# Substitutions at the interface between a minibinder and a GIY-YIG nuclease family protein

A phenylalanine on a strand of the target, a GIY-YIG nuclease family protein from Bacteroidota, presents its ring to two helices of a 94-residue minibinder. Hydrophobic neighbours extend this surface, with charged residues among them.

Target sequence: MYFAYVIQCINFPDYFYKGHCENLEVRLKQHNSLKTKSNKHYAPFRIVYFEPFDTRDQAILKEKYWKTGAGRRYLQKILITVP

Starting binder sequence: DSEEEAIARAFSSGDVPKAKKFMEKLFPKHKKKIRSTFDIFDRLAKVQEAAAPGLSPEESYRLNRHLFSNIFYNLYDRLKADDDDDDDDDDDDG

Structure prediction before any mutation:
């Protein structure tokens, strides 16, 4: 089982990262342990959304969608309902 | 009472096992996916409580409740759409 996920920087609430993985718990720990080069300056993070998929390609497609304008608007609508 | 109201009532109770059972009853074809998603949410909530510095317990509870609602409304919508696509034998274009 694969996941597309969105994490939010706790100290910079407007900063979001979108990715995919096989294990959400391990991936979140990697982001928070400063092991990822792209995100090391924005730790700590929390997961604010995820969707499960049967295949890696499906999770990658969802991640790509969230990086488009339409996908970003969808996520903004969901994240706005989080005060 | 509409189906949406029943779902909202189940989620607003904060009773995760009750919401899980309700979803499994609505979508028996997808029990494994529902079960896996609930299990992952439960484990993730525990990991974030242990590893999410800078949030009070009250803030953490509110965010987990909102996260829960968003994930399961999205899952509901996806599973409902999938069930609608399977109904080709009695397709009435009325």
């Amino acid at each position: 089982m694969y996941f597309a996920y969105v994490i939010q920087c706790i100290n910079f609430p407007d900063y979001f990262y979108k990715g995919h993985c096989e294990n959400l718990e391990v991936r979140l720990k990697q982001h928070n342990s400063l092991k990822t080069k792209s995100n090391k300056h924005y730790a700590p993070f929390r997961i604010v959304y995820f969707e499960p998929f049967d295949t890696r390609d499906q999770a990658i497609l969802k991640e790509k969608y969230w990086k488009t304008g339409a996908g970003r608007r969808y996520l903004q609508k969901i994240l706005i309902t989080v005060p | 009472d509409s189906e949406e109201e029943a779902i909202a009532r189940a989620f607003s109770s904060g009773d995760v096992p009750k919401a899980k059972k309700f979803m499994e009853k609505l979508f028996p074809k997808h029990k494994k996916k529902i079960r896996s998603t609930f299990d992952i949410f439960d484990r993730l909530a525990k990991v974030q409580e242990a590893a999410a510095p800078g949030l009070s317990p009250e803030e953490s509870y509110r965010l987990n409740r909102h996260l829960f609602s968003n994930i399961f409304y999205n899952l509901y919508d996806r599973l409902k759409a999938d069930d609608d696509d399977d109904d080709d034998d009695d397709d009435d274009d009325g």

That phenylalanine, Phe50, initially meets Thr37, Ile40 and Leu44 of binder helix 3 and Ile71 of binder helix 4. Binder Lys33, Arg43 and Arg78 form salt bridges with target Asp54, Glu25 and Glu51, respectively. Every substitution is made in the binder, and each variant is compared with the working design, the best one so far. All structures and binding effects described here come from computation rather than measurement.

## Gln48→Asp

If the binder is given Gln48→Asp, it is predicted to bind about as well as before. Gln48, on helix 3, rests against target Leu28, Arg46 and Ile47 and hydrogen-bonds to the Ile47 backbone. The shorter aspartate makes no lasting contact, and binder His66 loses a hydrogen bond to target Thr81. The contacts do not explain why these losses cost so little. Gln48 stays.

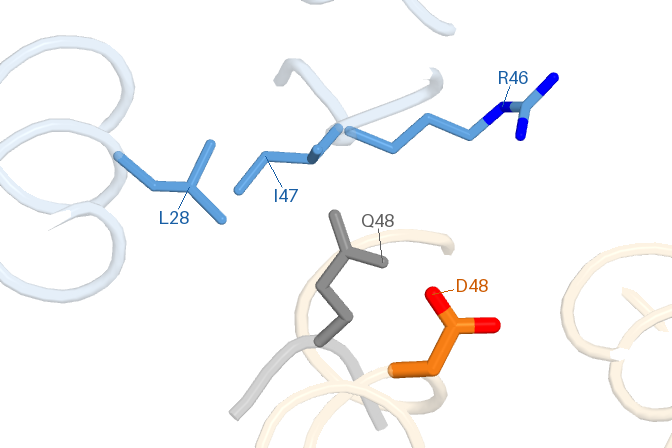
Gln48→Asp is shown with the old side chain gray, the new one orange, and target Leu28, Arg46 and Ile47 blue. Only one of the repeated predictions is pictured each time, with dashes for its possible hydrogen bonds; the text goes by what most predictions agree on, which may be fewer bonds.

## Gln48→Leu

The Gln48→Leu substitution seems to hurt predicted binding and is dropped. Leucine's side chain cannot reproduce the hydrogen bond to target Ile47, but aspartate also loses that bond without penalty. The position may prefer a polar residue, although the variant cannot be placed reliably enough to show why.

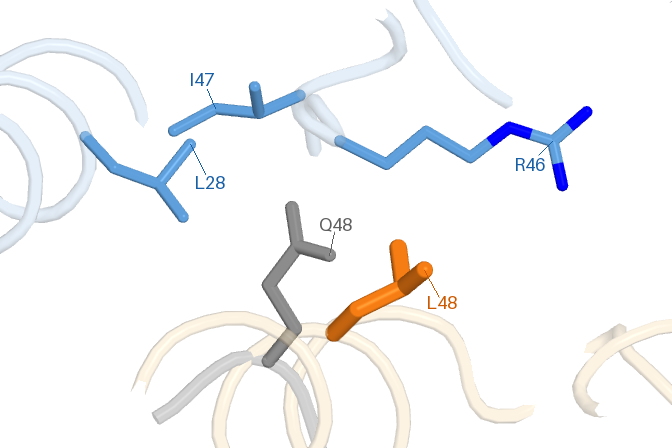
Gln48→Leu is shown with target Leu28, Arg46 and Ile47.

## Ala51→Asn/Leu63→Asp

For the Ala51→Asn/Leu63→Asp variant, modelled binding probably persists unchanged. Binder Ala51 grazes target Asn32, and binder Leu63 lies against target Arg46. Neither replacement has a dependable position, so no salt bridge from the new aspartate can be assumed. Neither is kept.

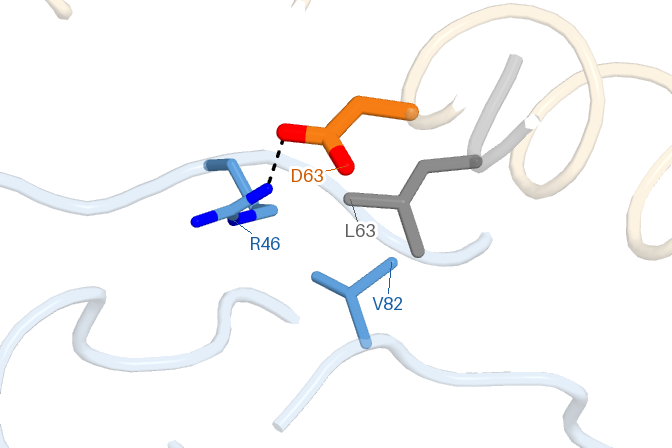
Leu63→Asp is shown with target Arg46 and Val82.

## Ala51→Met/Arg78→Leu

Given Ala51→Met/Arg78→Leu, the binder is expected to bind much as before. Methionine reaches from helix 3 to target Leu28, Lys29 and Asn32. Leucine, however, gives up the arginine's salt bridge to target Glu51 and its hydrogen bond to the backbone of target Pro52. The gain may offset the loss, and the working design stands.

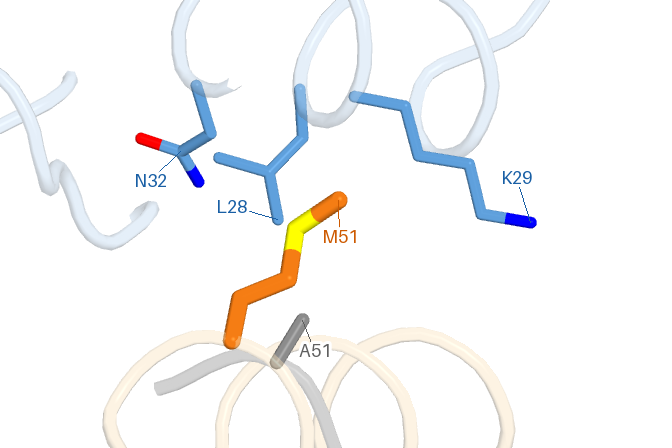
Ala51→Met is shown with target Leu28, Lys29 and Asn32.

## Leu63→Ile/Leu67→Tyr

The Leu63→Ile/Leu67→Tyr pair seems to do nothing for predicted binding. On helix 4, isoleucine preserves the contact with target Arg46, while the larger tyrosine keeps target Val48 and adds Leu79. There is apparently room for a ring here, but the pair is not adopted.

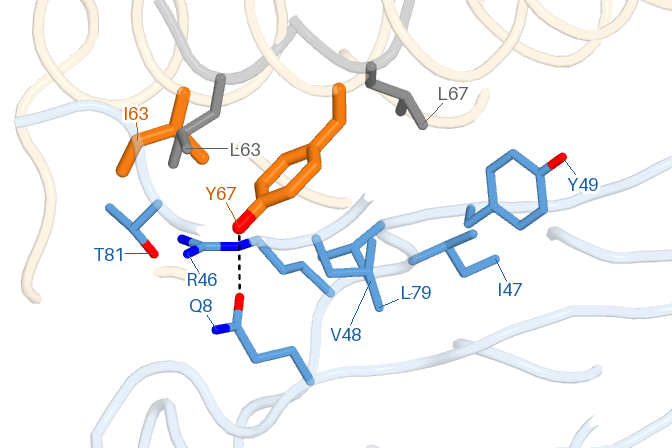
Leu63→Ile/Leu67→Tyr is shown with target Arg46, Val48, Leu79 and their neighbours.

## Gln48→Asn/His66→Thr

For Gln48→Asn/His66→Thr, computed binding stays about level. Asparagine retains target Arg46 and the hydrogen bond to the Ile47 backbone but no longer reaches Leu28. Threonine touches target Thr81 without the histidine's hydrogen bonds or its contact with Val82. A new hydrogen bond from binder Asn70 to the backbone of target Ile78 may compensate. The variant is set aside.

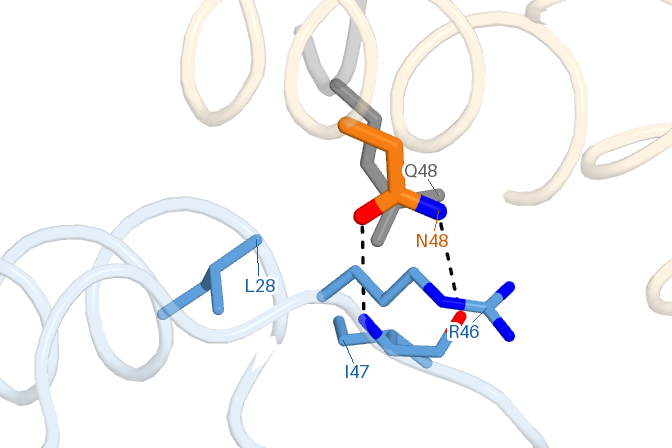
Gln48→Asn is shown with target Leu28, Arg46 and Ile47.

## Ile40→Phe/Arg43→Asn

If the binder receives Ile40→Phe/Arg43→Asn, it is predicted to bind worse. Binder Ile40 fits against target Phe3 and Phe50, and binder Arg43 pairs with target Glu25. A ring might crowd those phenylalanines, and asparagine removes the positive charge, but the new arrangement is uncertain and neither effect is isolated. Both substitutions are discarded.

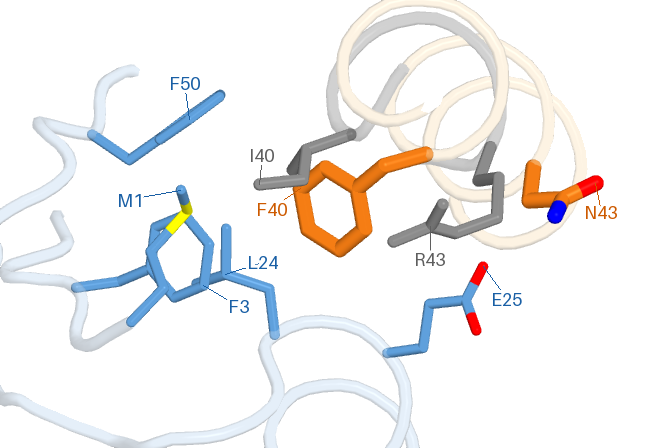
Ile40→Phe/Arg43→Asn is shown with target Met1, Phe3, Leu24, Glu25 and Phe50.

## Leu63→Met

The Leu63→Met substitution appears to leave predicted binding where it was. Methionine lies against target Arg46 as leucine does, and binder Asn70 gains a hydrogen bond to the backbone of target Ile78. One hydrophobic chain seems simply to stand in for another, so leucine remains.

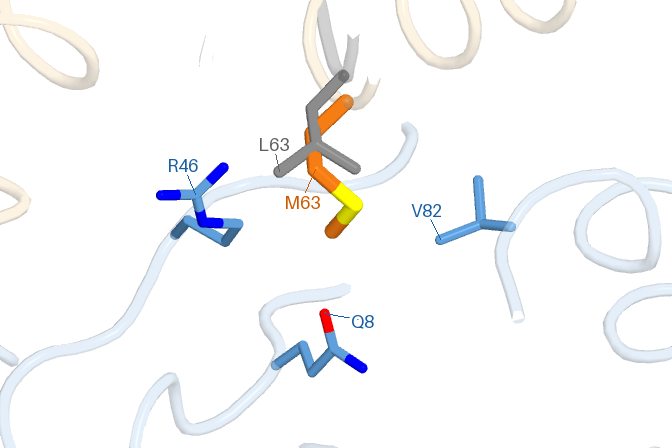
Leu63→Met is shown with target Gln8, Arg46 and Val82.

## Pro53→Ile/Asn70→Ile

For the Pro53→Ile/Asn70→Ile variant, binding is expected to remain similar. Binder Pro53, in a loop, has no stable partner, whereas isoleucine there reaches target Ile10 and Pro44. Binder Ile70 keeps the asparagine's contact with target Tyr49 and adds Ile78. The extra hydrophobic contact brings no evident benefit, and neither substitution is retained.

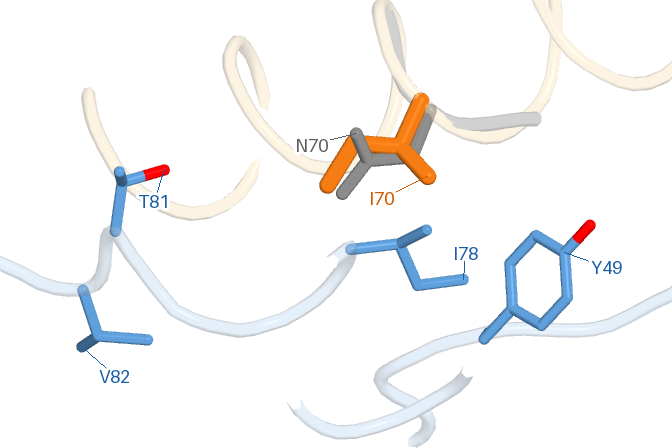
Asn70→Ile is shown with target Tyr49, Ile78, Thr81 and Val82.

## Val47→Leu/Glu49→Pro

With Val47→Leu/Glu49→Pro, the binder is predicted to bind better, and this variant becomes the working design. Valine touches target Glu25 and Leu28, yet leucine holds no consistent contact here. Proline meets target Ile10, where glutamate had no regular partner. These contacts hardly explain the gain. Proline may reshape the end of helix 3, but neither substitution can be credited alone.

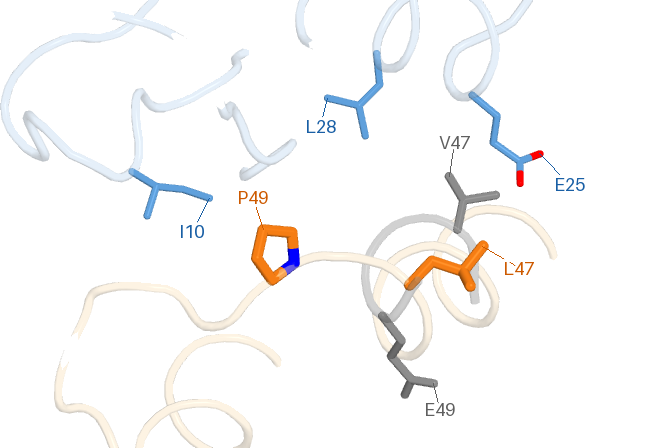
Val47→Leu/Glu49→Pro is shown with target Ile10, Glu25 and Leu28.

## Thr37→Ile/Pro53→Met

The Thr37→Ile/Pro53→Met pair seems to make no difference to modelled binding. Isoleucine keeps the threonine's contact with target Phe50 and adds Pro52. Methionine settles against target Ile10 and Arg46, whereas proline only brushes Ile10 and Asn11. Binder Leu44 and Leu47 also gain contacts, yet the broader footprint earns no advantage and the pair is left behind.

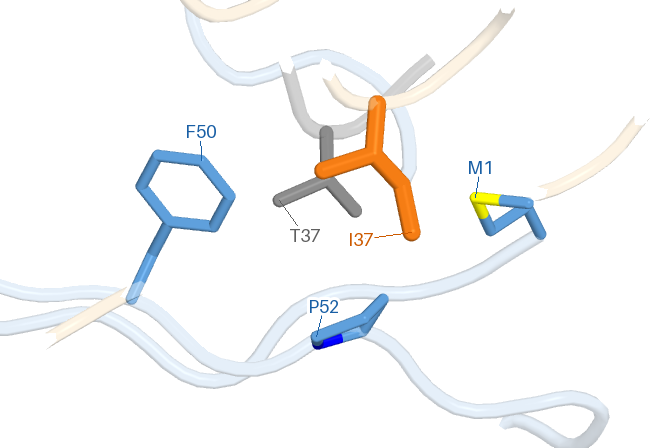
Thr37→Ile is shown with target Met1, Phe50 and Pro52.

## Lys33→Met/Leu44→Ile

For Lys33→Met/Leu44→Ile, predicted binding improves, and both substitutions are carried forward. Methionine gives up the lysine's salt bridge to target Asp54, keeps Met1 and Pro52, and adds Phe53. At binder position 44, isoleucine retains target Ile47 but exchanges Phe50 for Leu24 and Glu25. A closer fit along helix 3 may outweigh the lost charge pair, though the two contributions cannot be separated.

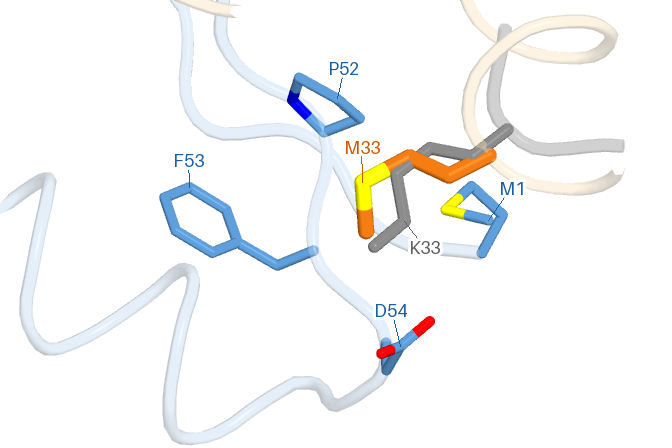
Lys33→Met is shown with target Met1, Pro52, Phe53 and Asp54.

## Leu63→Phe

The Leu63→Phe substitution seems to help computed binding and joins the working design. Leucine at this stage contacts only target Val82, while phenylalanine spans Arg46, Val48 and Val82. Binder Leu47 loses touch with target Glu25. The broad ring plausibly covers a surface that isoleucine and methionine, tried in an earlier background, do not.

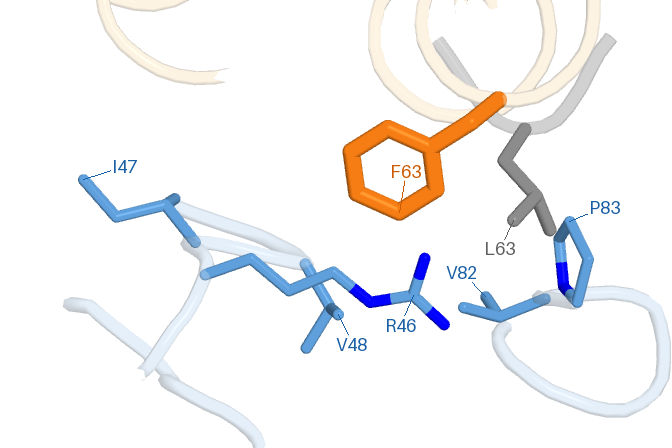
Leu63→Phe is shown with target Arg46, Ile47, Val48, Val82 and Pro83.

## Arg43→Pro

If the binder is given Arg43→Pro, it is expected to bind worse. The salt bridge to target Glu25 disappears, and proline scarcely reaches that residue. Binder Ile40 also loses contact with the glutamate, although binder Leu47 regains it. Both the missing charge and proline's tendency to disrupt a helix could contribute. Arginine is kept.

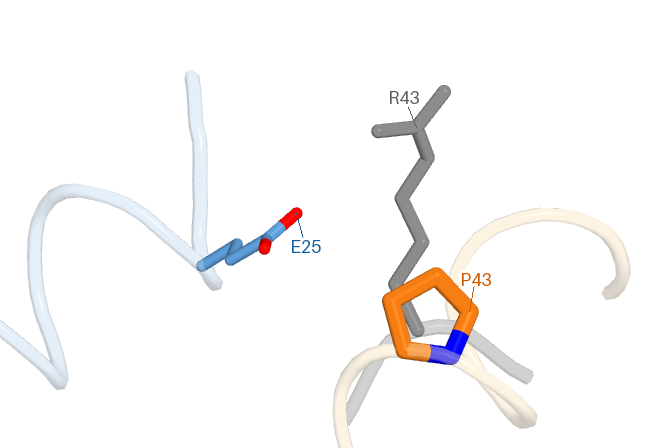
Arg43→Pro is shown with target Glu25.

## Ser36→Trp/Leu55→Asp

For the Ser36→Trp/Leu55→Asp variant, predicted binding holds roughly steady. Tryptophan extends the serine's contact with target Met1 to Phe3, and the loop aspartate forms a salt bridge with target Arg46, which leucine merely skims. Binder Ile40 loses target Glu25. That loss, or the cost of stripping water from the charges, may cancel the gains. Neither substitution is adopted.

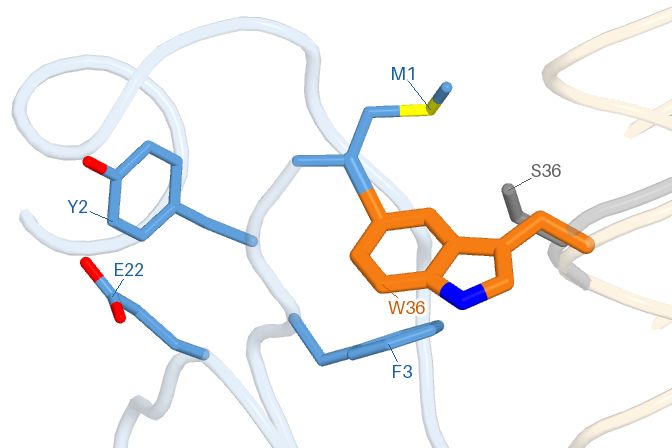
Ser36→Trp is shown with target Met1, Tyr2, Phe3 and Glu22.

## Ser36→Ala

Given Ser36→Ala, the binder is predicted to bind no differently. Alanine touches target Met1 just as serine does, suggesting that the hydroxyl contributes little. Serine stays in the working design.

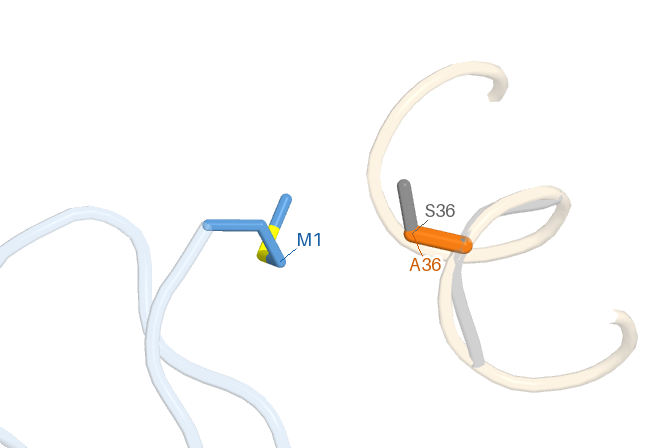
Ser36→Ala is shown with target Met1.

## Leu67→Gln

The Leu67→Gln substitution appears neutral for modelled binding. Glutamine preserves the contact with target Val48, adds Ile80, and hydrogen-bonds to Arg46 and the Ile80 backbone. Elsewhere, binder Pro49 gains contacts, while binder Leu47 trades target Leu28 and Lys29 for Glu25. The interface seems to rearrange without net benefit, and leucine is retained.

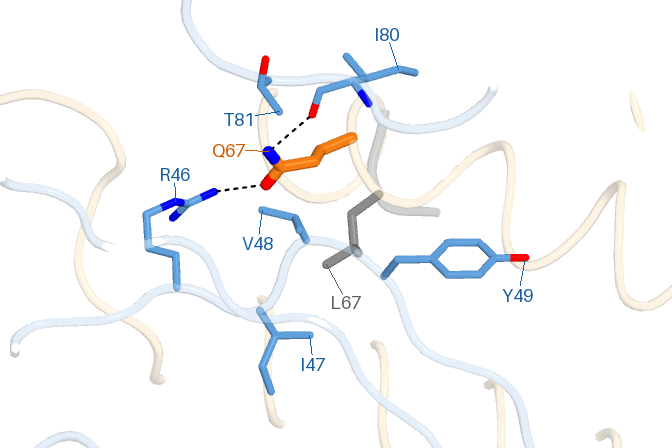
Leu67→Gln is shown with target Arg46, Val48, Ile80 and their neighbours.

## His66→Thr/Ile71→Val

For His66→Thr/Ile71→Val, binding is predicted to improve, and both substitutions are kept. Histidine by now only grazes target Thr81, whereas threonine sits against Thr81 and Val82. Valine releases target Tyr49 but keeps Phe50, which binder Leu67 now also reaches. Smaller side chains may let helix 4 settle more closely. Because His66→Thr brings no gain when paired earlier with Gln48→Asn, the benefit may depend on valine or on the changed background.

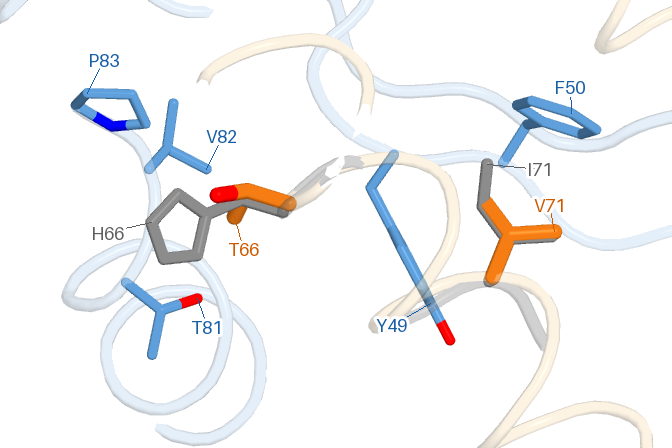
His66→Thr/Ile71→Val is shown with target Tyr49, Phe50, Thr81, Val82 and Pro83.

## Asn70→Ser/Arg78→Gln

If the binder takes Asn70→Ser/Arg78→Gln, it is expected to bind worse, so the working design stands. Serine maintains the contact with target Tyr49. Glutamine loses the arginine's salt bridge to target Glu51, its hydrogen bond to the Pro52 backbone and its contact with Phe53. These losses are the likelier cause, provided that Ala51→Met masks a similar cost in the earlier Arg78→Leu variant.

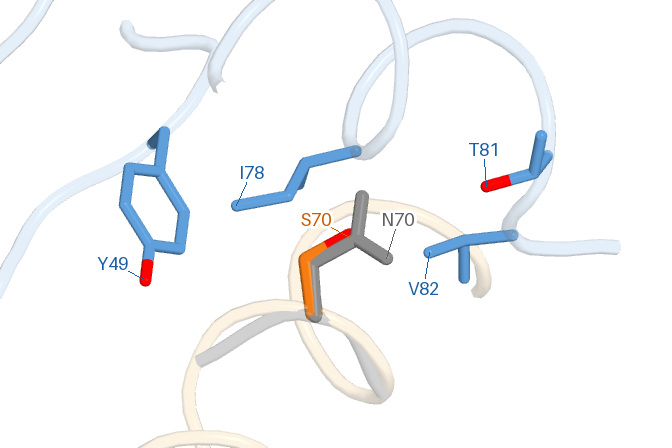
Asn70→Ser is shown with target Tyr49, Ile78, Thr81 and Val82.

## The resulting design

The best design overall carries Lys33→Met/Leu44→Ile/Val47→Leu/Glu49→Pro/Leu63→Phe/His66→Thr/Ile71→Val. Its predicted binding is far better than that of the starting design, and its interface is modelled with confidence.

Final binder sequence: DSEEEAIARAFSSGDVPKAKKFMEKLFPKHKKMIRSTFDIFDRIAKLQPAAAPGLSPEESYRFNRTLFSNVFYNLYDRLKADDDDDDDDDDDDG

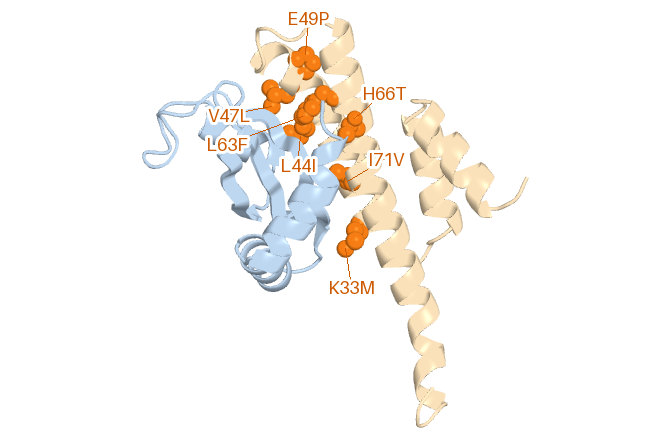
The whole final complex is shown with the target pale blue, the binder pale orange, and side chains that differ from the start as orange spheres.

## What this target asks of a binder

The predictions favor a largely hydrophobic face shared between two helices. On binder helix 3, Met33 covers target Met1, Pro52 and Phe53, while the branched Ile40 and Ile44 together span target Phe3, Leu24, Glu25, Ile47 and Phe50. Binder Leu47 ends up against target Leu28 and Lys29. On helix 4, an aromatic residue at position 63, facing target Arg46, Val48 and Val82, is the only gain traced to a single substitution. Compact Thr66 and Val71 are favored as a pair, with binder Leu67 resting on target Val48 and Phe50.

Around this face, the predictions favor keeping binder Arg43 and Arg78 opposite target Glu25 and Glu51, and a polar side chain at position 48 near the backbone of target Ile47. Binder positions 36 and 67 are more permissive, and the salt bridge to target Asp54 appears dispensable.

They disfavor leucine at binder position 48, proline at 43, and the pairs Ile40→Phe/Arg43→Asn and Asn70→Ser/Arg78→Gln, each of which removes a salt-bridging arginine. Added contacts often leave predicted binding unchanged, so what seems to be favored is a close fit of both helices with those two arginines in place.